Engineer: A methionine sits in a loop of the target, a tail assembly chaperone from Caudoviricetes, and a 76-residue minibinder gathers several side chains around it.

The target sequence is: MTIPQPERETMTSTLIENINTEKQLALETLIEAKRLIVEKGWTKMSLIAPNGCMCALGGIVSATTGITTYEDLIREFGSSYGIFVRDNEYTDEAAIAAVDALRSVVATEHLDGDGDFRDIYRFNDTQPSEEPVLALFDRAIANLTKDA

The starting binder is: MSKHHHDPNRHYSKGERREAKELAYRLAEKYGLVHPDRIDDNIGEGTDAEARNAADTIVDKNEGDPDADELKKLLL

Here is the predicted structure of the unmutated complex.
């Protein structure tokens, strides 16, 4: 006869809720970032171009801040990458979660041992077109939802 | 072999990369179309292929500027 384990179920549920919260932040951010890149267009070598085109990180910046121009981003934050750095006054939990999700599925030749958000723009800036970048978002989204 | 003017596998010297970085920084300062960290990582620290790809992108984004013309002559 199997004895019920309500205390173990409660601990498992709390752990699942914490993991799901982190995954949900990343998932929502990646979905919106991808939508923005598709809508605005893709670019290399900058977060957001004057014509509104966005790189992978630019999409994440816009998804988390609502800002869609580079001029507004600099005016508001003074720095374009601060939201991706932990223990920074601009740190954004959803932006970091999204970057971590992308890093988990990016090919190893683009990962640095000290890597962070820079791994993502190194990948972005070496692609011949937007399709591999959008595919990276798709892989990360699929990875986040498979055993949720 | 080194005299071919369209060698896609051309190796870039440290001097060429330093000069290219300076041109790219000036373009970035003028127009804000390319971020300095991207210049550092691709032209400064990247492979020859990465440096060439970055130069190609920078020249395309800054078409018409004399510094872009010089960058094209230098690396492309």
């Amino acid at each position: 006869m199997t004895i019920p384990q309500p205390e173990r179920e409660t601990m498992t549920s709390t752990l699942i809720e914490n993991i799901n919260t982190e995954k949900q932040l990343a998932l929502e951010t990646l979905i919106e970032a991808k939508r923005l890149i598709v809508e605005k267009g893709w670019t290399k070598m900058s977060l957001i171009a004057p014509n509104g085109c966005m790189c992978a990180l630019g999409g994440i910046v816009s998804a988390t801040t609502g800002i869609t121009t580079y001029e507004d981003l600099i005016r508001e934050f003074g720095s374009s990458y601060g939201i991706f750095v932990r223990d920074n006054e601009y740190t954004d939990e959803a932006a970091i979660a999204a970057v971590d999700a992308l890093r988990s599925v990016v090919a190893t030749e683009h990962l640095d041992g000290d890597g962070d958000f820079r791994d993502i723009y190194r990948f972005n800036d070496t692609q011949p077109s937007e399709e591999p970048v959008l595919a990276l978002f798709d892989r990360a989204i699929a990875n986040l939802t498979k055993d949720a | 072999m080194s005299k071919h003017h369209h060698d896609p596998n051309r190796h870039y010297s440290k001097g060429e990369r330093r000069e290219a970085k300076e041109l790219a920084y000036r373009l970035a300062e003028k127009y804000g179309l390319v971020h300095p960290d991207r210049i550092d990582d691709n032209i400064g620290e990247g492979t020859d292929a990465e440096a060439r790809n970055a130069a190609d992108t920078i020249v395309d984004k800054n078409e018409g500027d004399p510094d872009a013309d010089e960058l094209k002559k230098l690396l492309l």

How do they meet?

Analyst: All structures and binding outcomes here are computed, not measured. That methionine, target M45, touches binder V34, R38, A54, T57 and I58. Nearby, target helices present Y81, Y121, R122 and D125.

Engineer: The first step is K61R, in binder helix 3. The lysine hydrogen-bonds to target T43, S46 and the K44 backbone. Does this replacement disrupt association?

Analyst: No, predicted association is unaffected. Arginine keeps the same partners and seems to offer nothing extra. The starting binder remains the working design.

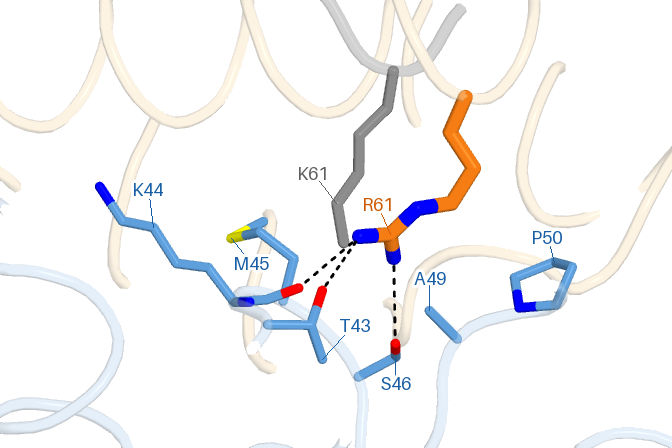
K61R near target T43, K44 and S46, with the old side chain gray, the new one orange and target residues blue. The close-ups each come from a single predicted structure, whose polar contacts are dashed; the text follows the consensus of the predictions, so the two can differ.

Engineer: Binder loop residue H35 pairs backbones with target M45 and rests against S46, L47 and Y70. Is H35D expected to keep, gain or lose binding?

Analyst: It is likely to gain a great deal. Aspartate retains the backbone pairing and the S46 contact, and adds a hydrogen bond to target Y81. A short carboxylate is a good acceptor for a tyrosine hydroxyl, which may explain the gain. H35D enters the working design.

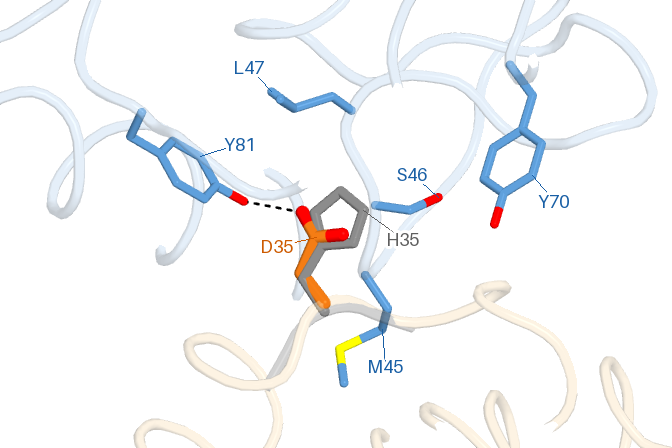
H35D among target M45, S46, L47, Y70 and Y81.

Engineer: Next is R38H+T47D+N53T. Binder R38, in helix 2, lies against target M45, S46 and Y121, hydrogen-bonds to Y81 and forms a salt bridge with D125. Binder T47, in a loop, has no lasting contact, while N53, in helix 3, bonds to the target D125 backbone. Where does this variant land relative to the working design?

Analyst: Far below it in the predictions, so it is dropped. No reliable bound arrangement emerges. Losing the arginine's network or the asparagine's bond could matter, but no single replacement can be blamed.

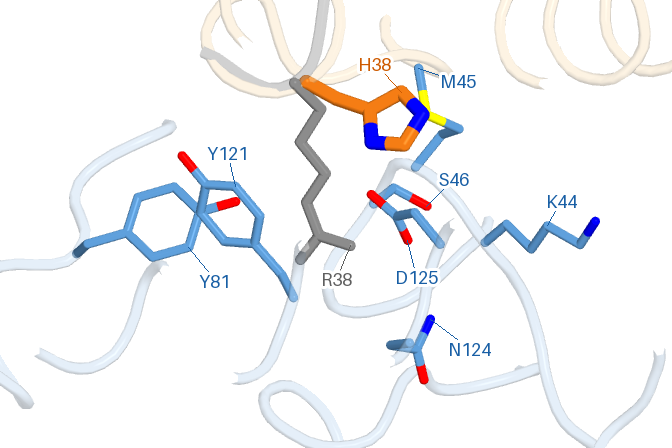
R38H, with the variant overlaid on the earlier design's pose, near target M45, Y81, Y121 and D125.

Engineer: Binder N42, in helix 2, only grazes target M45 and D125. Does N42Y make the binder less effective?

Analyst: No, it is predicted to bind far more effectively. Tyrosine settles against target M45, Y121, R122 and D125, and hydrogen-bonds to D125 and the Y121 backbone. The ring probably fills space that asparagine leaves open, while the hydroxyl finds polar partners. N42Y is carried forward.

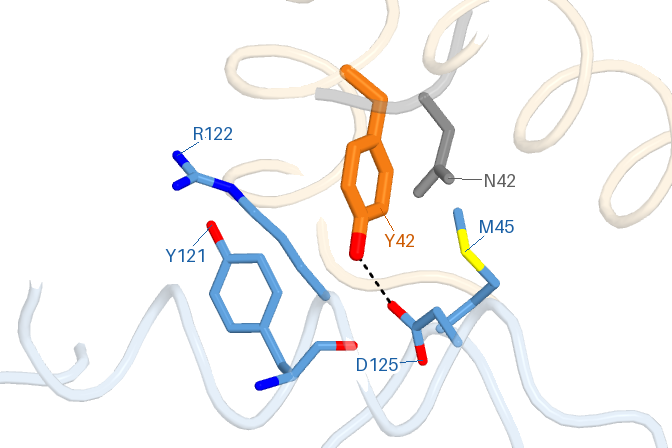
N42Y beside target M45, Y121, R122 and D125.

Engineer: Its neighbour, binder D41, touches and hydrogen-bonds to target Y121 and forms a salt bridge with R122. Does D41Q improve binding?

Analyst: No, the prediction is roughly neutral. Glutamine touches target R118 and hydrogen-bonds to R122. Meanwhile binder D37 gains a salt bridge with target R118 and hydrogen bonds to Y121, perhaps offsetting the lost charge pair. The working design keeps D41.

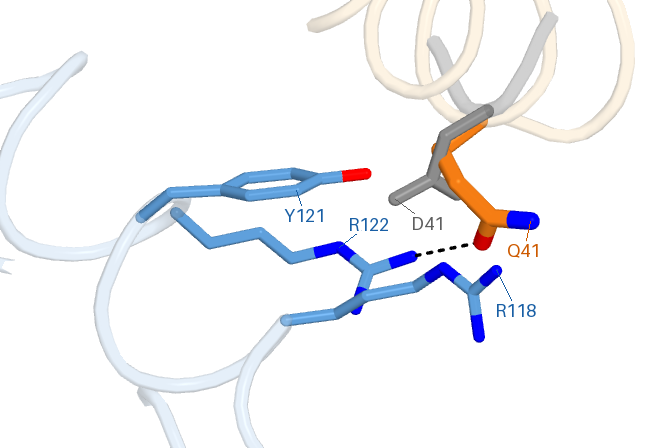
D41Q near target R118, Y121 and R122.

Engineer: Binder L33, in a loop, touches target P50. Binder D37, in helix 2, touches target Y81, and binder T57, in helix 3, meets target K44 and M45. Does L33A+D37I+T57I disrupt association?

Analyst: No, association is predicted to improve. A33 makes a backbone hydrogen bond to target S46, I37 reaches target F117 as well as Y81, and I57 keeps threonine's partners. Isoleucines plausibly suit those aromatic rings and the methionine better than polar side chains do, though the credit belongs to the set. All three join the working design.

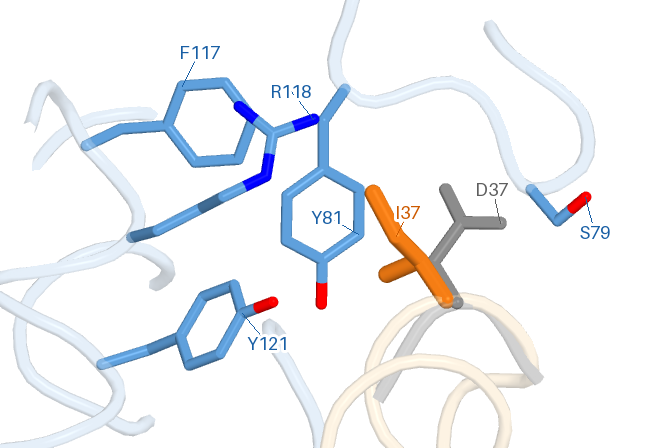
D37I near target Y81, F117, R118 and Y121.

Engineer: Now R38H comes alone. The binder's arginine still touches target M45, S46 and Y121, bonds to Y81 and pairs with D125. Should this variant keep, gain or lose binding?

Analyst: It is expected to keep it. Histidine stays against target M45 and Y121 and hydrogen-bonds to Y81 and D125, so the salt bridge appears dispensable here. The earlier loss with R38H may reflect its companion replacements, or an interface then lacking Y42 and the isoleucines. R38 stays.

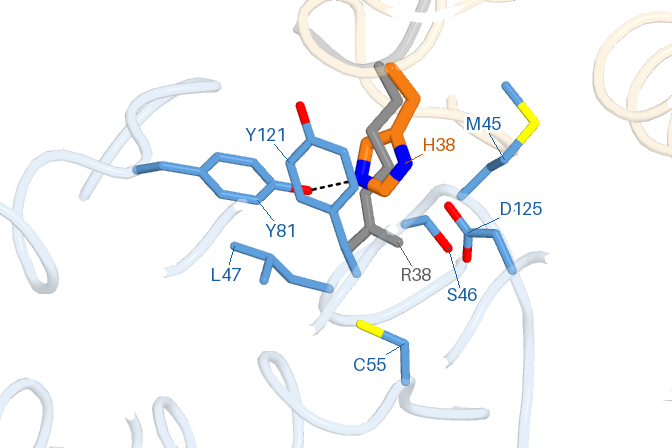
R38H among target M45, S46, Y81, Y121 and D125.

Engineer: Binder E50, in helix 3, has no stable contact with the target. Where does E50D land against the working design?

Analyst: On par in predicted binding. Aspartate makes no lasting contact either, so shortening the side chain probably changes little that the target encounters. E50 is retained.

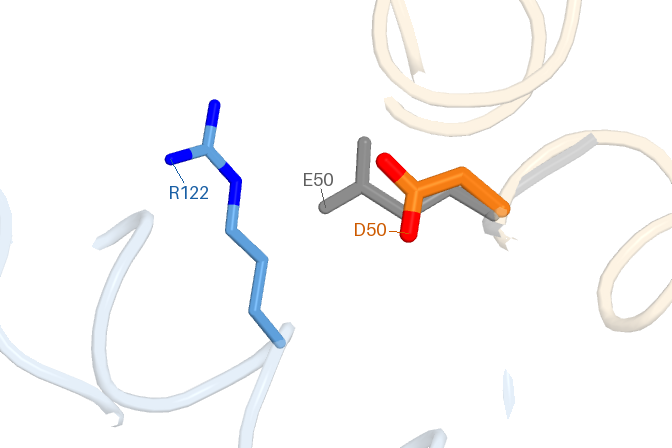
E50D shown with target R122.

Engineer: Binder K61 now hydrogen-bonds to target T43 and the K44 backbone. Does K61L render the binder less effective?

Analyst: No, it is modelled as about equally effective. Leucine gives up those bonds and leans on target M45, while binder A54 loses its contact there. Nonpolar contact may compensate for the missing bonds. The lysine stays.

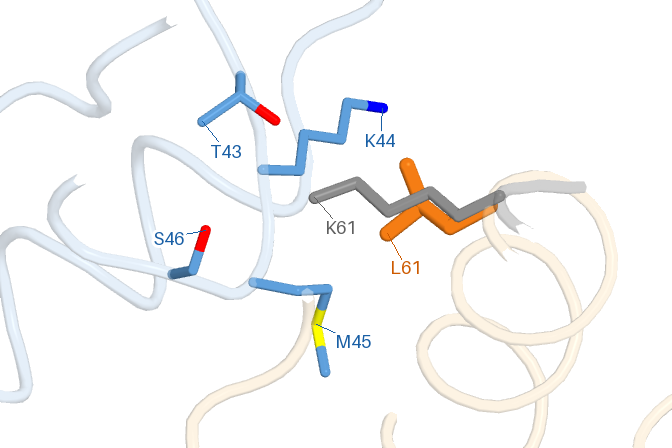
K61L beside target T43, K44, M45 and S46.

Engineer: One turn earlier, binder I57 lies against target K44 and M45. Does I57V improve binding?

Analyst: No, the computed effect is roughly neutral. Valine reaches both residues, suggesting that a smaller branched hydrophobe is enough. The working design keeps I57.

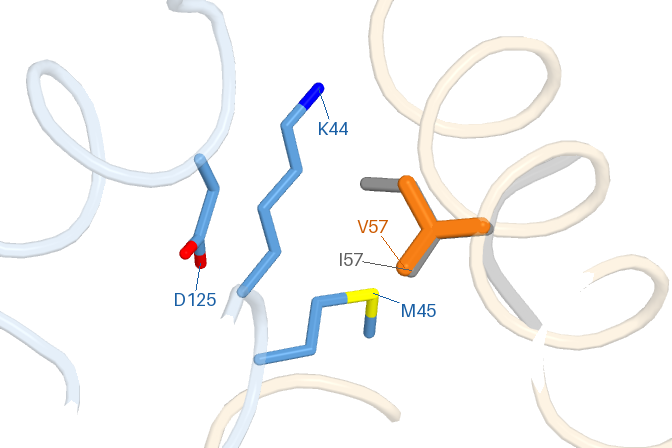
I57V near target K44, M45 and D125.

Engineer: Binder I37 sits against target Y81 and F117. Does I37F disrupt association?

Analyst: No, association is expected to be unaffected. Phenylalanine keeps both contacts and extends to target R118 and Y121. The wider reach brings no evident benefit, perhaps because isoleucine already covers the useful surface. I37 remains.

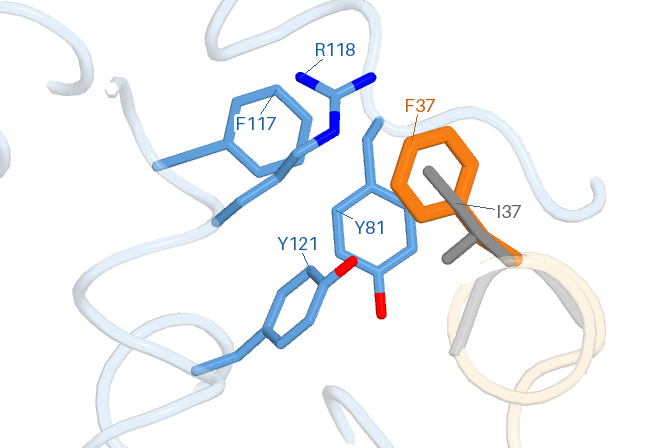
I37F among target Y81, F117, R118 and Y121.

Engineer: I37K+R38A+A54E changes that same isoleucine, the binder arginine that meets target M45, S46, Y81, Y121 and D125, and the helix 3 alanine that touches target M45. Is it expected to keep, gain or lose binding?

Analyst: It is likely to lose binding by a wide margin, and is not adopted. The binder cannot be placed with confidence, so new contacts are unknown. Charges beside aromatic rings and methionine could be costly, as could removing most of the arginine side chain, but this step cannot separate those effects.

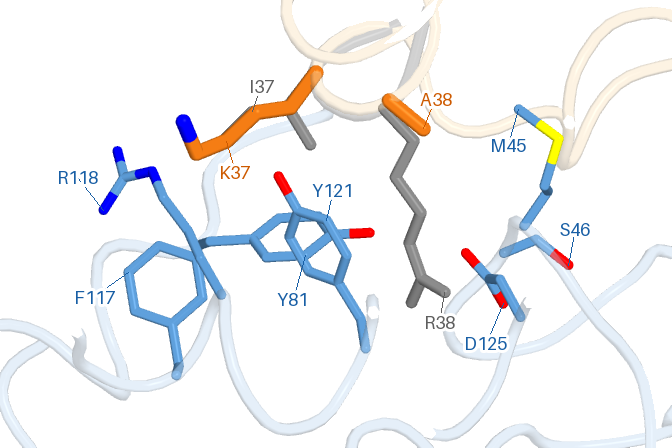
R38A and I37K, with the variant overlaid on the earlier design's pose, near target M45, Y81, F117, Y121 and D125.

Engineer: E50L puts a hydrophobe in binder helix 3, where glutamate has no steady partner. Where does it land relative to the working design?

Analyst: It is predicted to be level with it. Leucine only brushes target T126, presumably burying too little surface to matter. E50 stays.

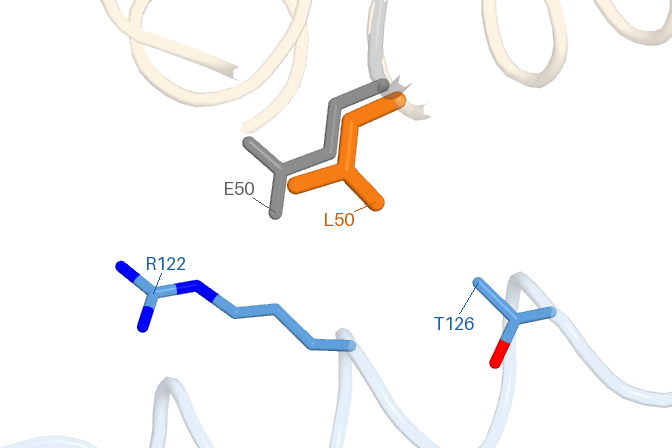
E50L near target R122 and T126.

Engineer: Binder D41 still bonds to target Y121 and pairs with R122. Does D41E make the binder less effective?

Analyst: No, predicted binding is about equal. Glutamate preserves both interactions and adds some packing against target R122. Together with the glutamine result, this suggests tolerance for polar side chains of differing length and charge. D41 is kept.

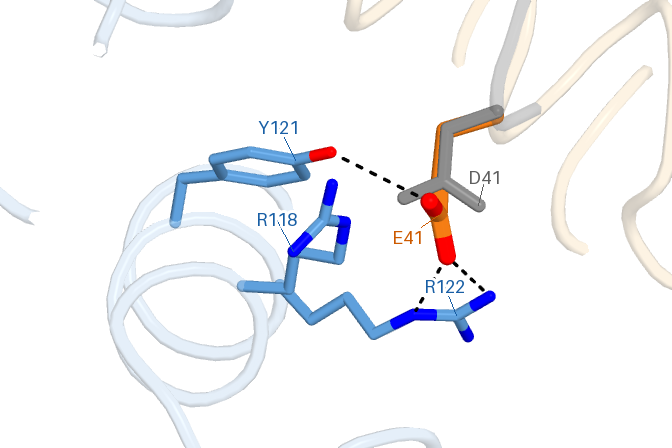
D41E beside target R118, Y121 and R122.

Engineer: Binder Y31, in helix 1, makes only glancing contact with target P50. Does Y31W improve binding?

Analyst: No, it is modelled as roughly neutral. Tryptophan lies against target S46, A49 and P50, and the adjoining binder loop gains contacts with target P50 and Y70. However, that loop loses its backbone bonds to target S46 and M45, and binder V34 leaves M45. The gains and losses may cancel, and Y31 remains.

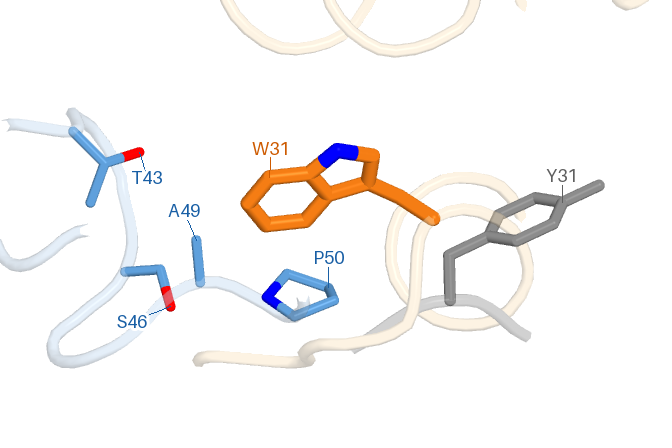
Y31W near target T43, S46, A49 and P50.

Engineer: K61R returns, now in the current working design, where the lysine bonds to target T43 and the K44 backbone. Does it disrupt association?

Analyst: Yes, predicted association is weaker, so K61 stays. Arginine keeps those bonds, but binder A54 and I58 lose contact with target M45. The bulkier group may unsettle helix 3 in this setting. Yet I58 also loses that contact in the neutral first step, so the contacts do not fully explain the difference.

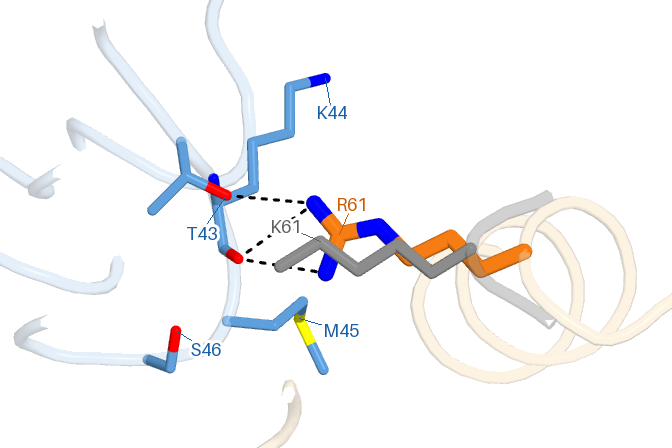
K61R beside target T43, K44, M45 and S46.

Engineer: Which design comes out best overall?

Analyst: The one carrying L33A+H35D+D37I+N42Y+T57I, which has a confidently modelled interface and is predicted to bind far better than the start.

Its sequence is: MSKHHHDPNRHYSKGERREAKELAYRLAEKYGAVDPIRIDDYIGEGTDAEARNAADIIVDKNEGDPDADELKKLLL

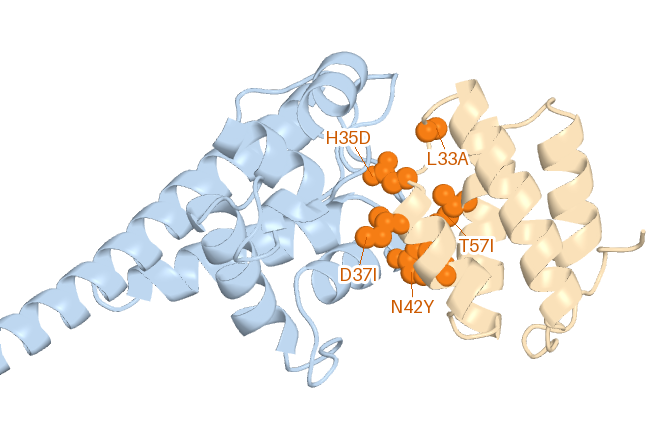
The whole final complex, with the target pale blue, the binder pale orange and side chains that differ from the start as orange spheres.

Engineer: What does this target want from a binder?

Analyst: The predictions most clearly favor aspartate at binder position 35, bonding to target Y81, and tyrosine at binder 42, fitting between target M45 and the helix bearing Y121 and D125. As a set, they also favor alanine at binder 33 with hydrophobes at 37 and 57. Isoleucine or phenylalanine serves at 37, against target Y81 and F117. Isoleucine or valine serves at 57, joining binder V34, A54 and I58 around target M45.

In the best design, binder 38 accepts arginine or histidine, both reaching target Y81 and D125, and binder 61 accepts lysine or leucine. Polar swaps at binder 41, changes at 50 and a larger ring at 31 bring no predicted gain. The predictions argue against arginine at 61 in this design, against R38H+T47D+N53T, and against combining charges at 37 and 54 with alanine at 38.